User: An arginine sits just ahead of a proline near the end of a strand in this target, a bacterial cupin type-2 domain-containing protein. I want to understand how a nanobody might fit the surface around it.

The target is: MERRIEAVGRYELLQDYSGAQMSIRILRLRGGEESVQRHVHNRSAQVYVALVGRLLVERDGEETIIEPYETAEVPPGTVHGARPLDEEAIVANISVPPLAPDDQIPASRLESANWG

The starting nanobody is: QVQLQESGGGLVQAGGSLRLSCTASGRTSSIGSMGWFRQAPGKDREFVAAISWSGGNTDNAGSVKGRFTISRDNAKNTVYLQMNSLKPEDTAVYYCAAAIFGWVADYPGEAYWGQGTQVTVSS

The predicted pose of the binder on its target:
Amino acid sequence: MERRIEAVGRYELLQDYSGAQMSIRILRLRGGEESVQRHVHNRSAQVYVALVGRLLVERDGEETIIEPYETAEVPPGTVHGARPLDEEAIVANISVPPLAPDDQIPASRLESANWG
Amino acid sequence: QVQLQESGGGLVQAGGSLRLSCTASGRTSSIGSMGWFRQAPGKDREFVAAISWSGGNTDNAGSVKGRFTISRDNAKNTVYLQMNSLKPEDTAVYYCAAAIFGWVADYPGEAYWGQGTQVTVSS
Repeated sequence: MERRIEAVGRYELLQDYSGAQMSIRILRLRGGEESVQRHVHNRSAQVYVALVGRLLVERDGEETIIEPYETAEVPPGTVHGARPLDEEAIVANISVPPLAPDDQIPASRLESANWG
Repeated sequence: QVQLQESGGGLVQAGGSLRLSCTASGRTSSIGSMGWFRQAPGKDREFVAAISWSGGNTDNAGSVKGRFTISRDNAKNTVYLQMNSLKPEDTAVYYCAAAIFGWVADYPGEAYWGQGTQVTVSS
């Protein structure tokens, strides 16, 4: 089991492709309950492509909303998170180079706001 | 970014009722879920109830199911915990929490927290 799904969010994986040049993950997020939690990738750049529903994307504290077929680019080192604004969102997450299991660093490790 | 203020705690006899309130201020439009936790003396903080921003989806810990009801007034940026049929074991400091991302019960370390309000249930 990859070590970061619990730490970086709750969602359903519809696709988990990893090739030599890039990886593609397609995520389904239920409204109000599921999200991509704040985290960072130090090696991979990512592009989020909304496919169904609207997605709130935060990048280094700046919020944007992407609608179906719109994109949000996440450069390496950018703290980011995302959540649906509707009853669900389906989003493609494209990573270059392919997303490594150890390249998903939760923001809680960066900011030490742990409570217990 | 988000500040939370609890109110409504106090002393009540077993079988009684209390209503806790938590008002959010700051970047409240970004809040995705809110909830209540409690911590009794000598115990770990535990989940009580949570509510989503989008449709009033709610969840309750098993120990309070059927007795406690969480609700939300978005116009006032306030979440409520109605506590009925109170028992001495409900005695605790009750904390309000808010999360921008995810369900507040899943990621308490990333939540914003209030200062807590004491609830004491006497036998």

Reply: That arginine, R83, offers a positive charge, hydrogen-bond donors and a long stem to pack against. Both chains are numbered sequentially, without an antibody scheme. Every structure and outcome here is a prediction, and none rests on a binding measurement. The starting nanobody has no reliable placement on the target.

User: What do S54L in CDR2 and E110D in CDR3 do together?

Reply: The calculation favors the pair, which becomes the working design. A defined pose appears, with binder D110 hydrogen bonding to target Q37 and forming a salt bridge with R38, while binder L54 grazes target L85. Neither change can be credited separately.

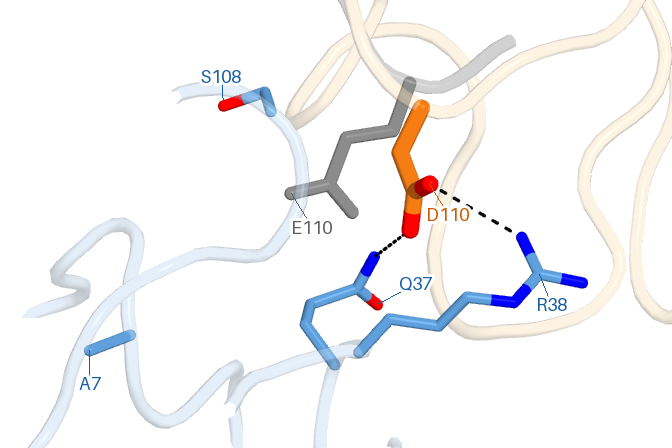
E110D near target Q37 and R38, with the old side chain gray, the new one orange and target residues blue. Only one of the repeated predictions is pictured each time, with dashes for its possible hydrogen bonds; a bond that most other predictions lack is treated as absent in the text.

User: How about S30A in CDR1 with D110N?

Reply: Predicted affinity falls, and the pose becomes uncertain. Binder S30 hydrogen bonds to target E63 and, through the backbone, to R83. Alanine lacks its hydroxyl, and asparagine lacks the charge that pairs D110 with target R38. Either loss could matter.

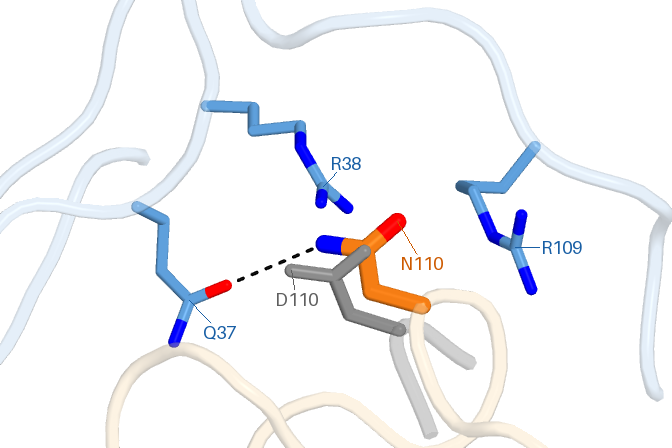
D110N beside target Q37 and R38.

User: What if CDR3 takes F101V and W103F?

Reply: They are predicted to destabilize the complex greatly, leaving no dependable pose. Binder F101 lies against target S35, Q37, R38, E58 and the G81 to R83 stretch, while W103 rests on target E33. Both replacements are smaller and plausibly leave those surfaces poorly covered.

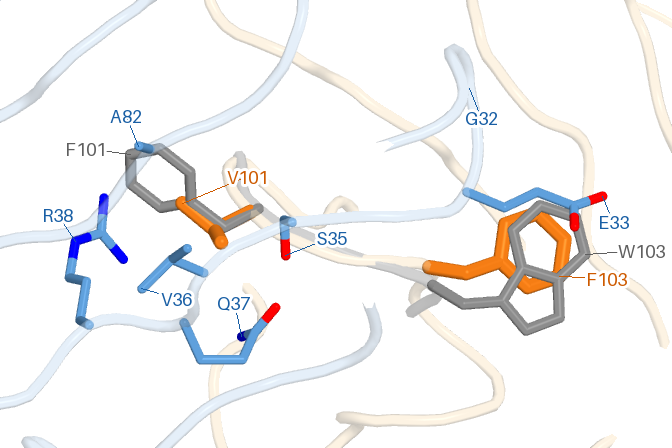
F101V and W103F overlaid on the earlier pose, near target E33, Q37, R38 and A82.

User: And F101G with Y107L, also in CDR3?

Reply: This variant is strongly disfavored by the calculation and has no settled placement. Glycine removes the F101 ring altogether. Binder Y107 packs against target G9 and Q37 and hydrogen bonds to the G9 backbone, a combination leucine's side chain cannot offer.

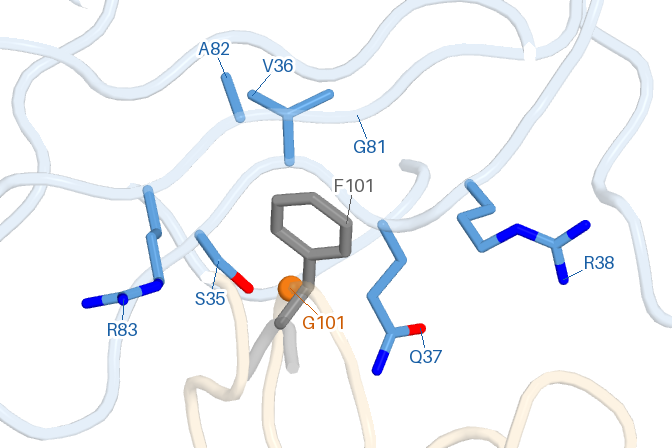
F101G among target S35, Q37, R38, A82 and R83.

User: Does Y112W, further along CDR3, make a difference?

Reply: Predicted affinity is essentially unchanged, so tyrosine stays. Either ring only brushes target R38, which suggests that extra aromatic surface has little to meet here.

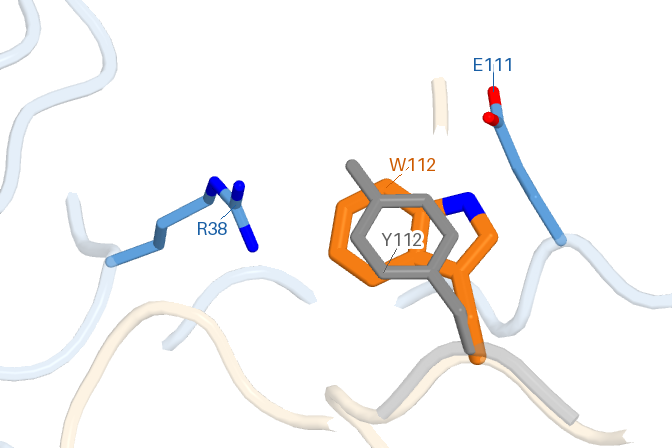
Y112W near target R38 and E111.

User: What happens with S29K in CDR1?

Reply: Predicted affinity rises, and K29 joins the working design. The contacts do not explain why. Lysine, like serine, only skims target R83, and the one new feature, binder R27 nearing target R38, brings like charges together.

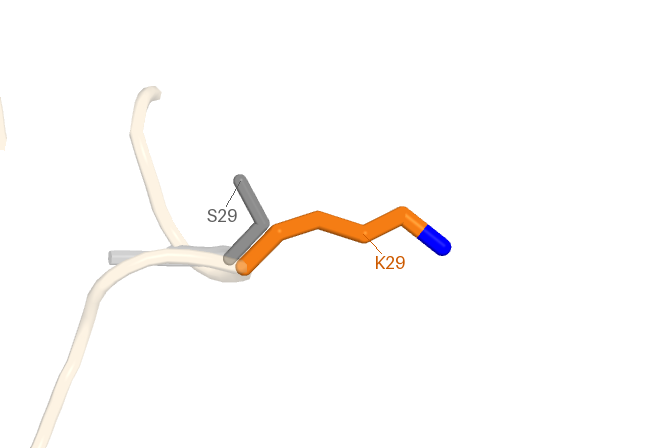
S29K, with no target residue close enough to be drawn.

User: Suppose G32Q in CDR1 comes with W53D in CDR2?

Reply: The calculation heavily disfavors that combination and cannot place it reliably. In the working design, binder G32 lightly touches target G32 and R83, and binder W53 has no lasting target contact. Both changes alter size and chemistry considerably, so either could be responsible.

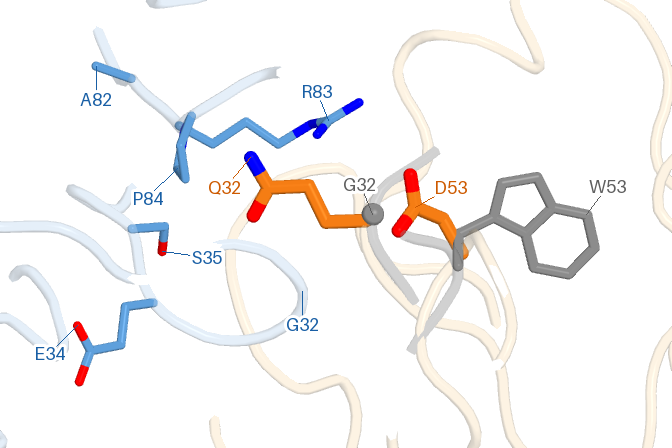
G32Q and W53D overlaid on the earlier pose, near target G32, E34 and R83.

User: What about G32Q alone?

Reply: Predicted affinity drops sharply, again without a trustworthy pose. Glutamine is therefore enough to cause the loss in this design. With its present neighbors, the loop may need glycine's small size or flexibility.

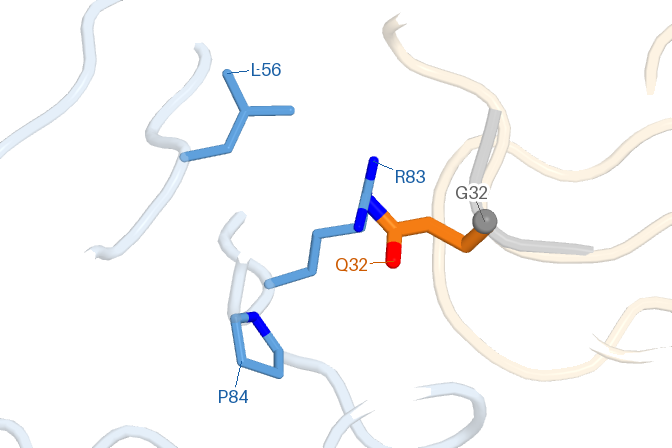
G32Q overlaid on the earlier pose, near target L56, R83 and P84.

User: How do F101Q and P108F in CDR3 fare?

Reply: A large destabilization of the complex is predicted, and the pose is unresolved. Glutamine replaces the flat F101 ring on target G81, A82 and R83 with a flexible polar group. Binder P108 makes no consistent target contact, although replacing a proline could reshape the loop.

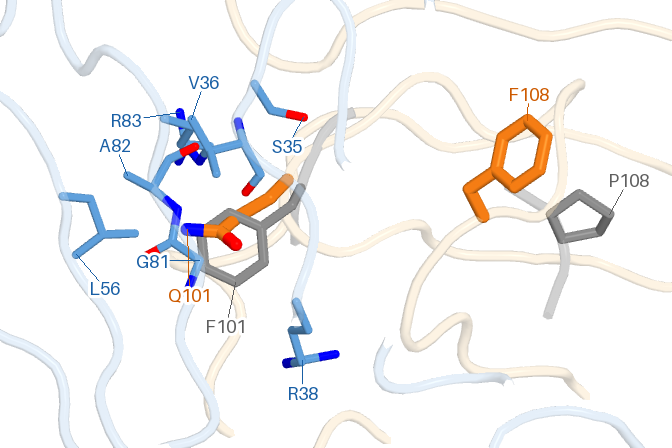
F101Q and P108F overlaid on the earlier pose, near target R38, G81, A82 and R83.

User: And S30T together with Y107L?

Reply: They are disfavored by the calculation, with no clear pose. Threonine keeps a hydroxyl but adds a methyl where binder S30 meets target E63 and R83. Leucine gives up the hydrogen bonds from Y107 to the backbone of target E6 and G9. Their effects cannot be separated.

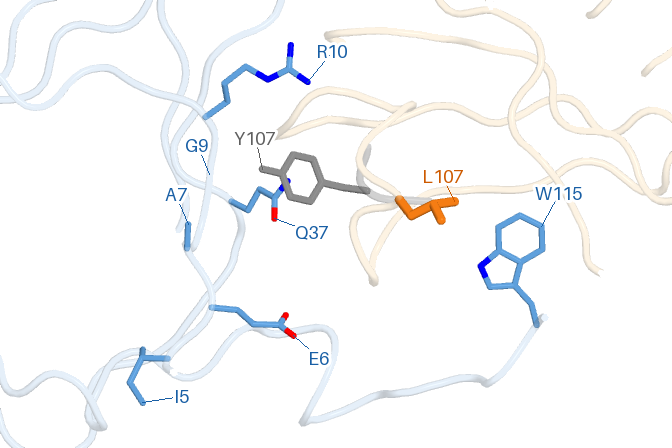
Y107L near target E6, G9 and Q37.

User: What comes of R27S in CDR1 with Y112F?

Reply: Predicted affinity falls. Binder R27 forms salt bridges with target E58 and E63, and Y112 hydrogen bonds to target R38 in the current model. Neither replacement keeps a stable contact, and the salt bridge from binder D110 to R38 also goes. These losses seem to outweigh relief from the like charges of R27 and R38.

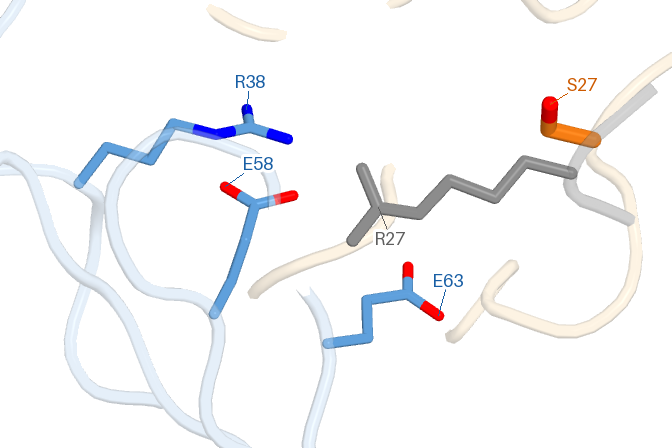
R27S near target R38, E58 and E63.

User: What about W53D with D110E?

Reply: This pair is predicted to stabilize the complex and enters the working design. Binder D53 forms a salt bridge with target R83, where tryptophan had no regular partner. E110, the starting residue, keeps the hydrogen bond to target Q37 but loses the bridge to R38, and a few contacts elsewhere lapse. The new charge pair is a plausible, though unisolated, source of the gain.

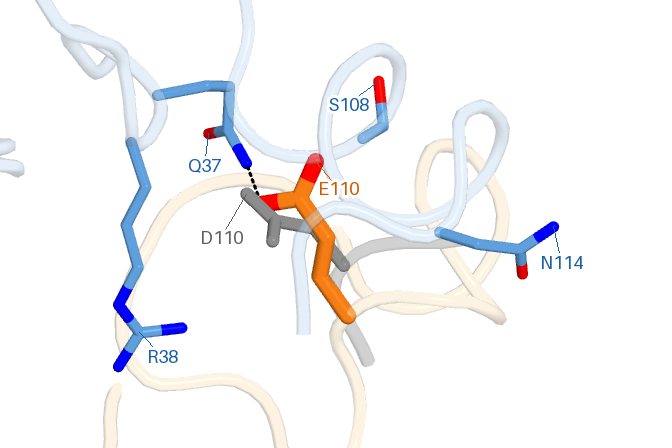
D110E beside target Q37 and R38.

User: How does F101W do by itself?

Reply: Predicted affinity falls steeply, and no convincing pose remains. Binder F101 packs among target R38, E58, G81, A82 and R83, with a backbone hydrogen bond to Q37. Tryptophan is aromatic too, so the spot appears to select for phenylalanine's size and shape.

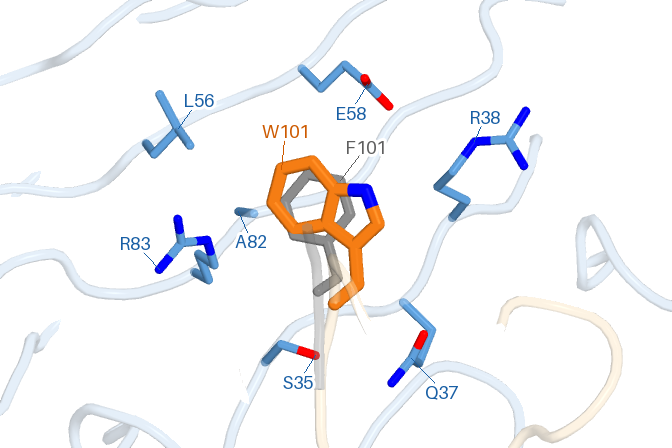
F101W among target Q37, R38, E58, A82 and R83.

User: And N57D in CDR2 with E110D?

Reply: The calculation disfavors this variant. Binder N57 just reaches target E33, and aspartate puts a negative charge beside that acid. D110 keeps the bond to target Q37 and adds a backbone hydrogen bond with R38, while binder F101 and Y107 gain contacts. Repulsion may outweigh those additions.

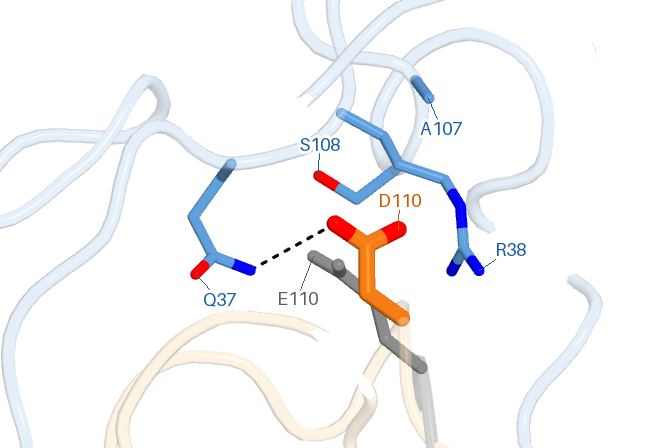
E110D beside target Q37 and R38.

User: What do D53E and Y112I do?

Reply: They are predicted to destabilize the complex severely, and its arrangement becomes uncertain. Glutamate keeps the charge of binder D53, but its extra length may spoil the pairing with target R83. Y112 has only a glancing contact with target R38, though branched isoleucine could disturb the base of CDR3.

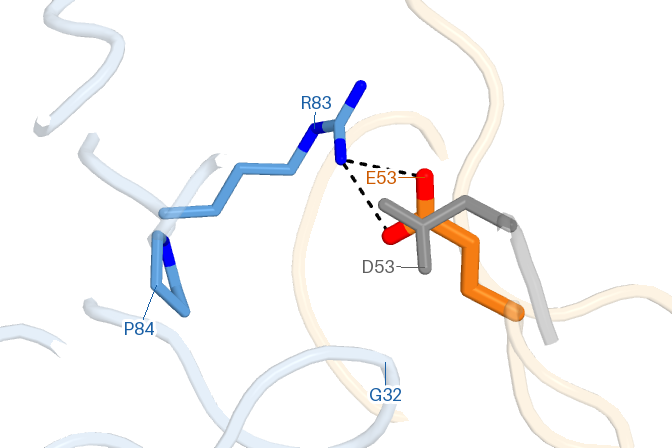
D53E near target G32, R83 and P84.

User: How about I31E in CDR1 with N57R?

Reply: Predicted affinity is far lower, with no secure pose. Charge alone would suggest otherwise, since binder position 31 has a backbone hydrogen bond with target R83 and position 57 lies by target E33. The contacts leave this unexplained, but losing hydrophobic I31 might unsettle CDR1.

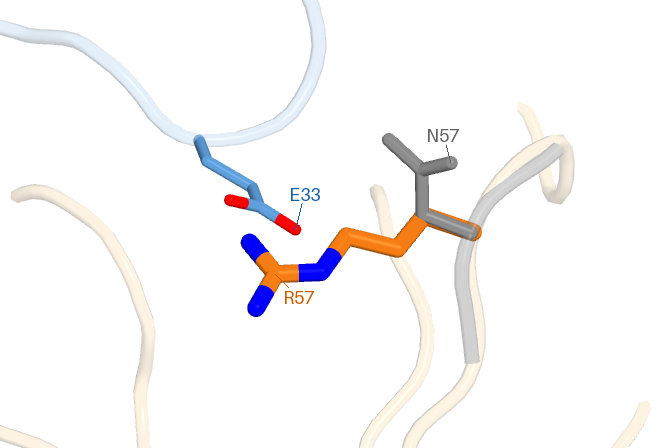
N57R overlaid on the earlier pose, near target E33.

User: What is the effect of I100S in CDR3?

Reply: It is disfavored by the calculation. Serine keeps the backbone hydrogen bond with target R83 and adds a hydrogen bond to R38, but binder R27 shifts and loses its salt bridge with target E58. Isoleucine's bulk may support the surrounding loops in a way the extra bond cannot replace.

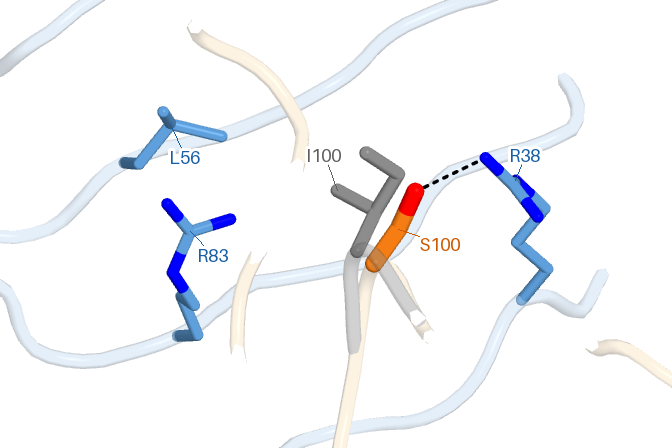
I100S near target R38, L56 and R83.

User: And F101K with E110G?

Reply: The calculation strongly disfavors them and finds no firm placement. Lysine puts a positive charge where the binder's ring sits between target R38 and R83, which probably repels both. Glycine also removes the side chain with which binder E110 reaches for target Q37.

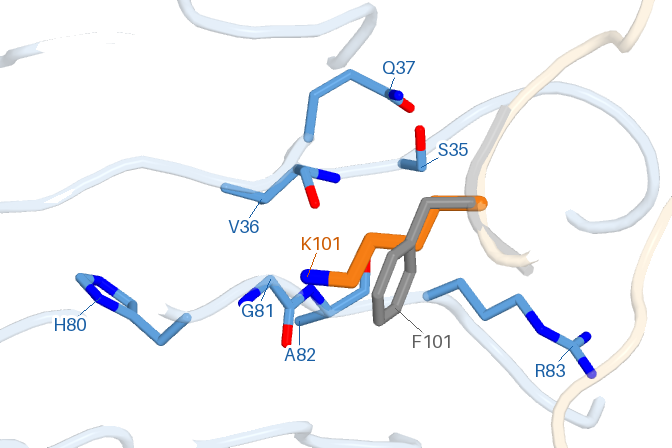
F101K overlaid on the earlier pose, near target Q37, G81, A82 and R83.

User: What happens with I31F and G32Q together?

Reply: Predicted affinity rises, and both changes are carried forward. Binder Q32 packs against target G32 and R83 and hydrogen bonds to the E34 backbone, while F31 trades a backbone bond with R83 for a light touch. Binder K29 now lies on target L56 and pairs with E63, as R27 lets go of E58 and S30 of E63.

G32Q was strongly disfavored earlier, so context matters. F31 may rearrange CDR1 to accommodate it, but positions 53 and 110 have also changed since then.

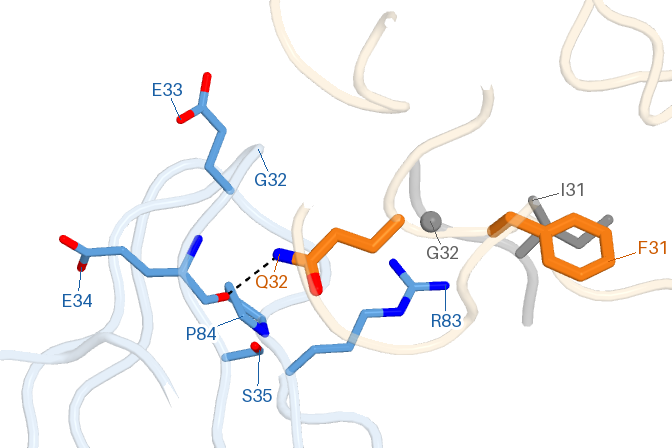
G32Q and I31F near target G32, E34 and R83.

User: Which design comes out best, and what does this target want?

Reply: That variant is the best overall, with a confidently modelled interface and much higher predicted affinity than the start. It carries S29K, I31F, G32Q, W53D and S54L.

Its sequence is: QVQLQESGGGLVQAGGSLRLSCTASGRTKSFQSMGWFRQAPGKDREFVAAISDLGGNTDNAGSVKGRFTISRDNAKNTVYLQMNSLKPEDTAVYYCAAAIFGWVADYPGEAYWGQGTQVTVSS

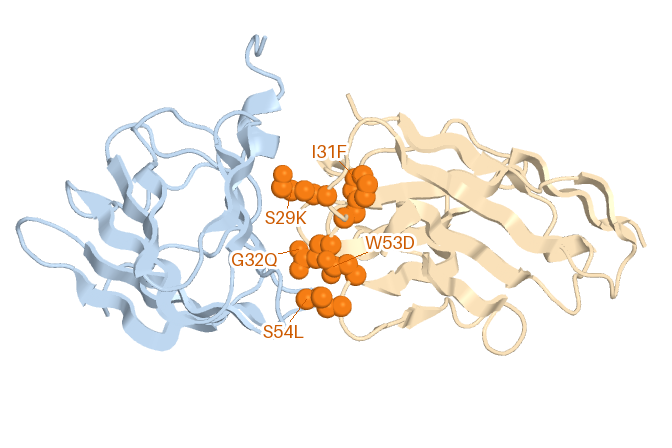
The final complex, with the target pale blue, the binder pale orange and side chains that differ from the start as orange spheres.

The predictions favor surrounding target R83 with a short acid at binder position 53, hydrogen bonds from S30 and the I100 backbone, and packing from Q32 and F101. Phenylalanine at 101 looks especially important, since every variant replacing it fares far worse, though only tryptophan is tested alone.

Around that center, they favor basic side chains at binder positions 27 and 29 facing target E63, and an acid at 110 reaching target Q37. Binder L54 covers target G31, L85 and D86, W103 rests on E33, and Y107 lies on G9 and Q37, although none of those is tested separately.

The predictions argue against serine at binder position 100 and, less certainly, against a charge at 57, a longer acid at 53 or glutamate at 31. Glutamine at 32 is favored only alongside F31, D53 and E110 among these variants, so it should not be transferred on its own.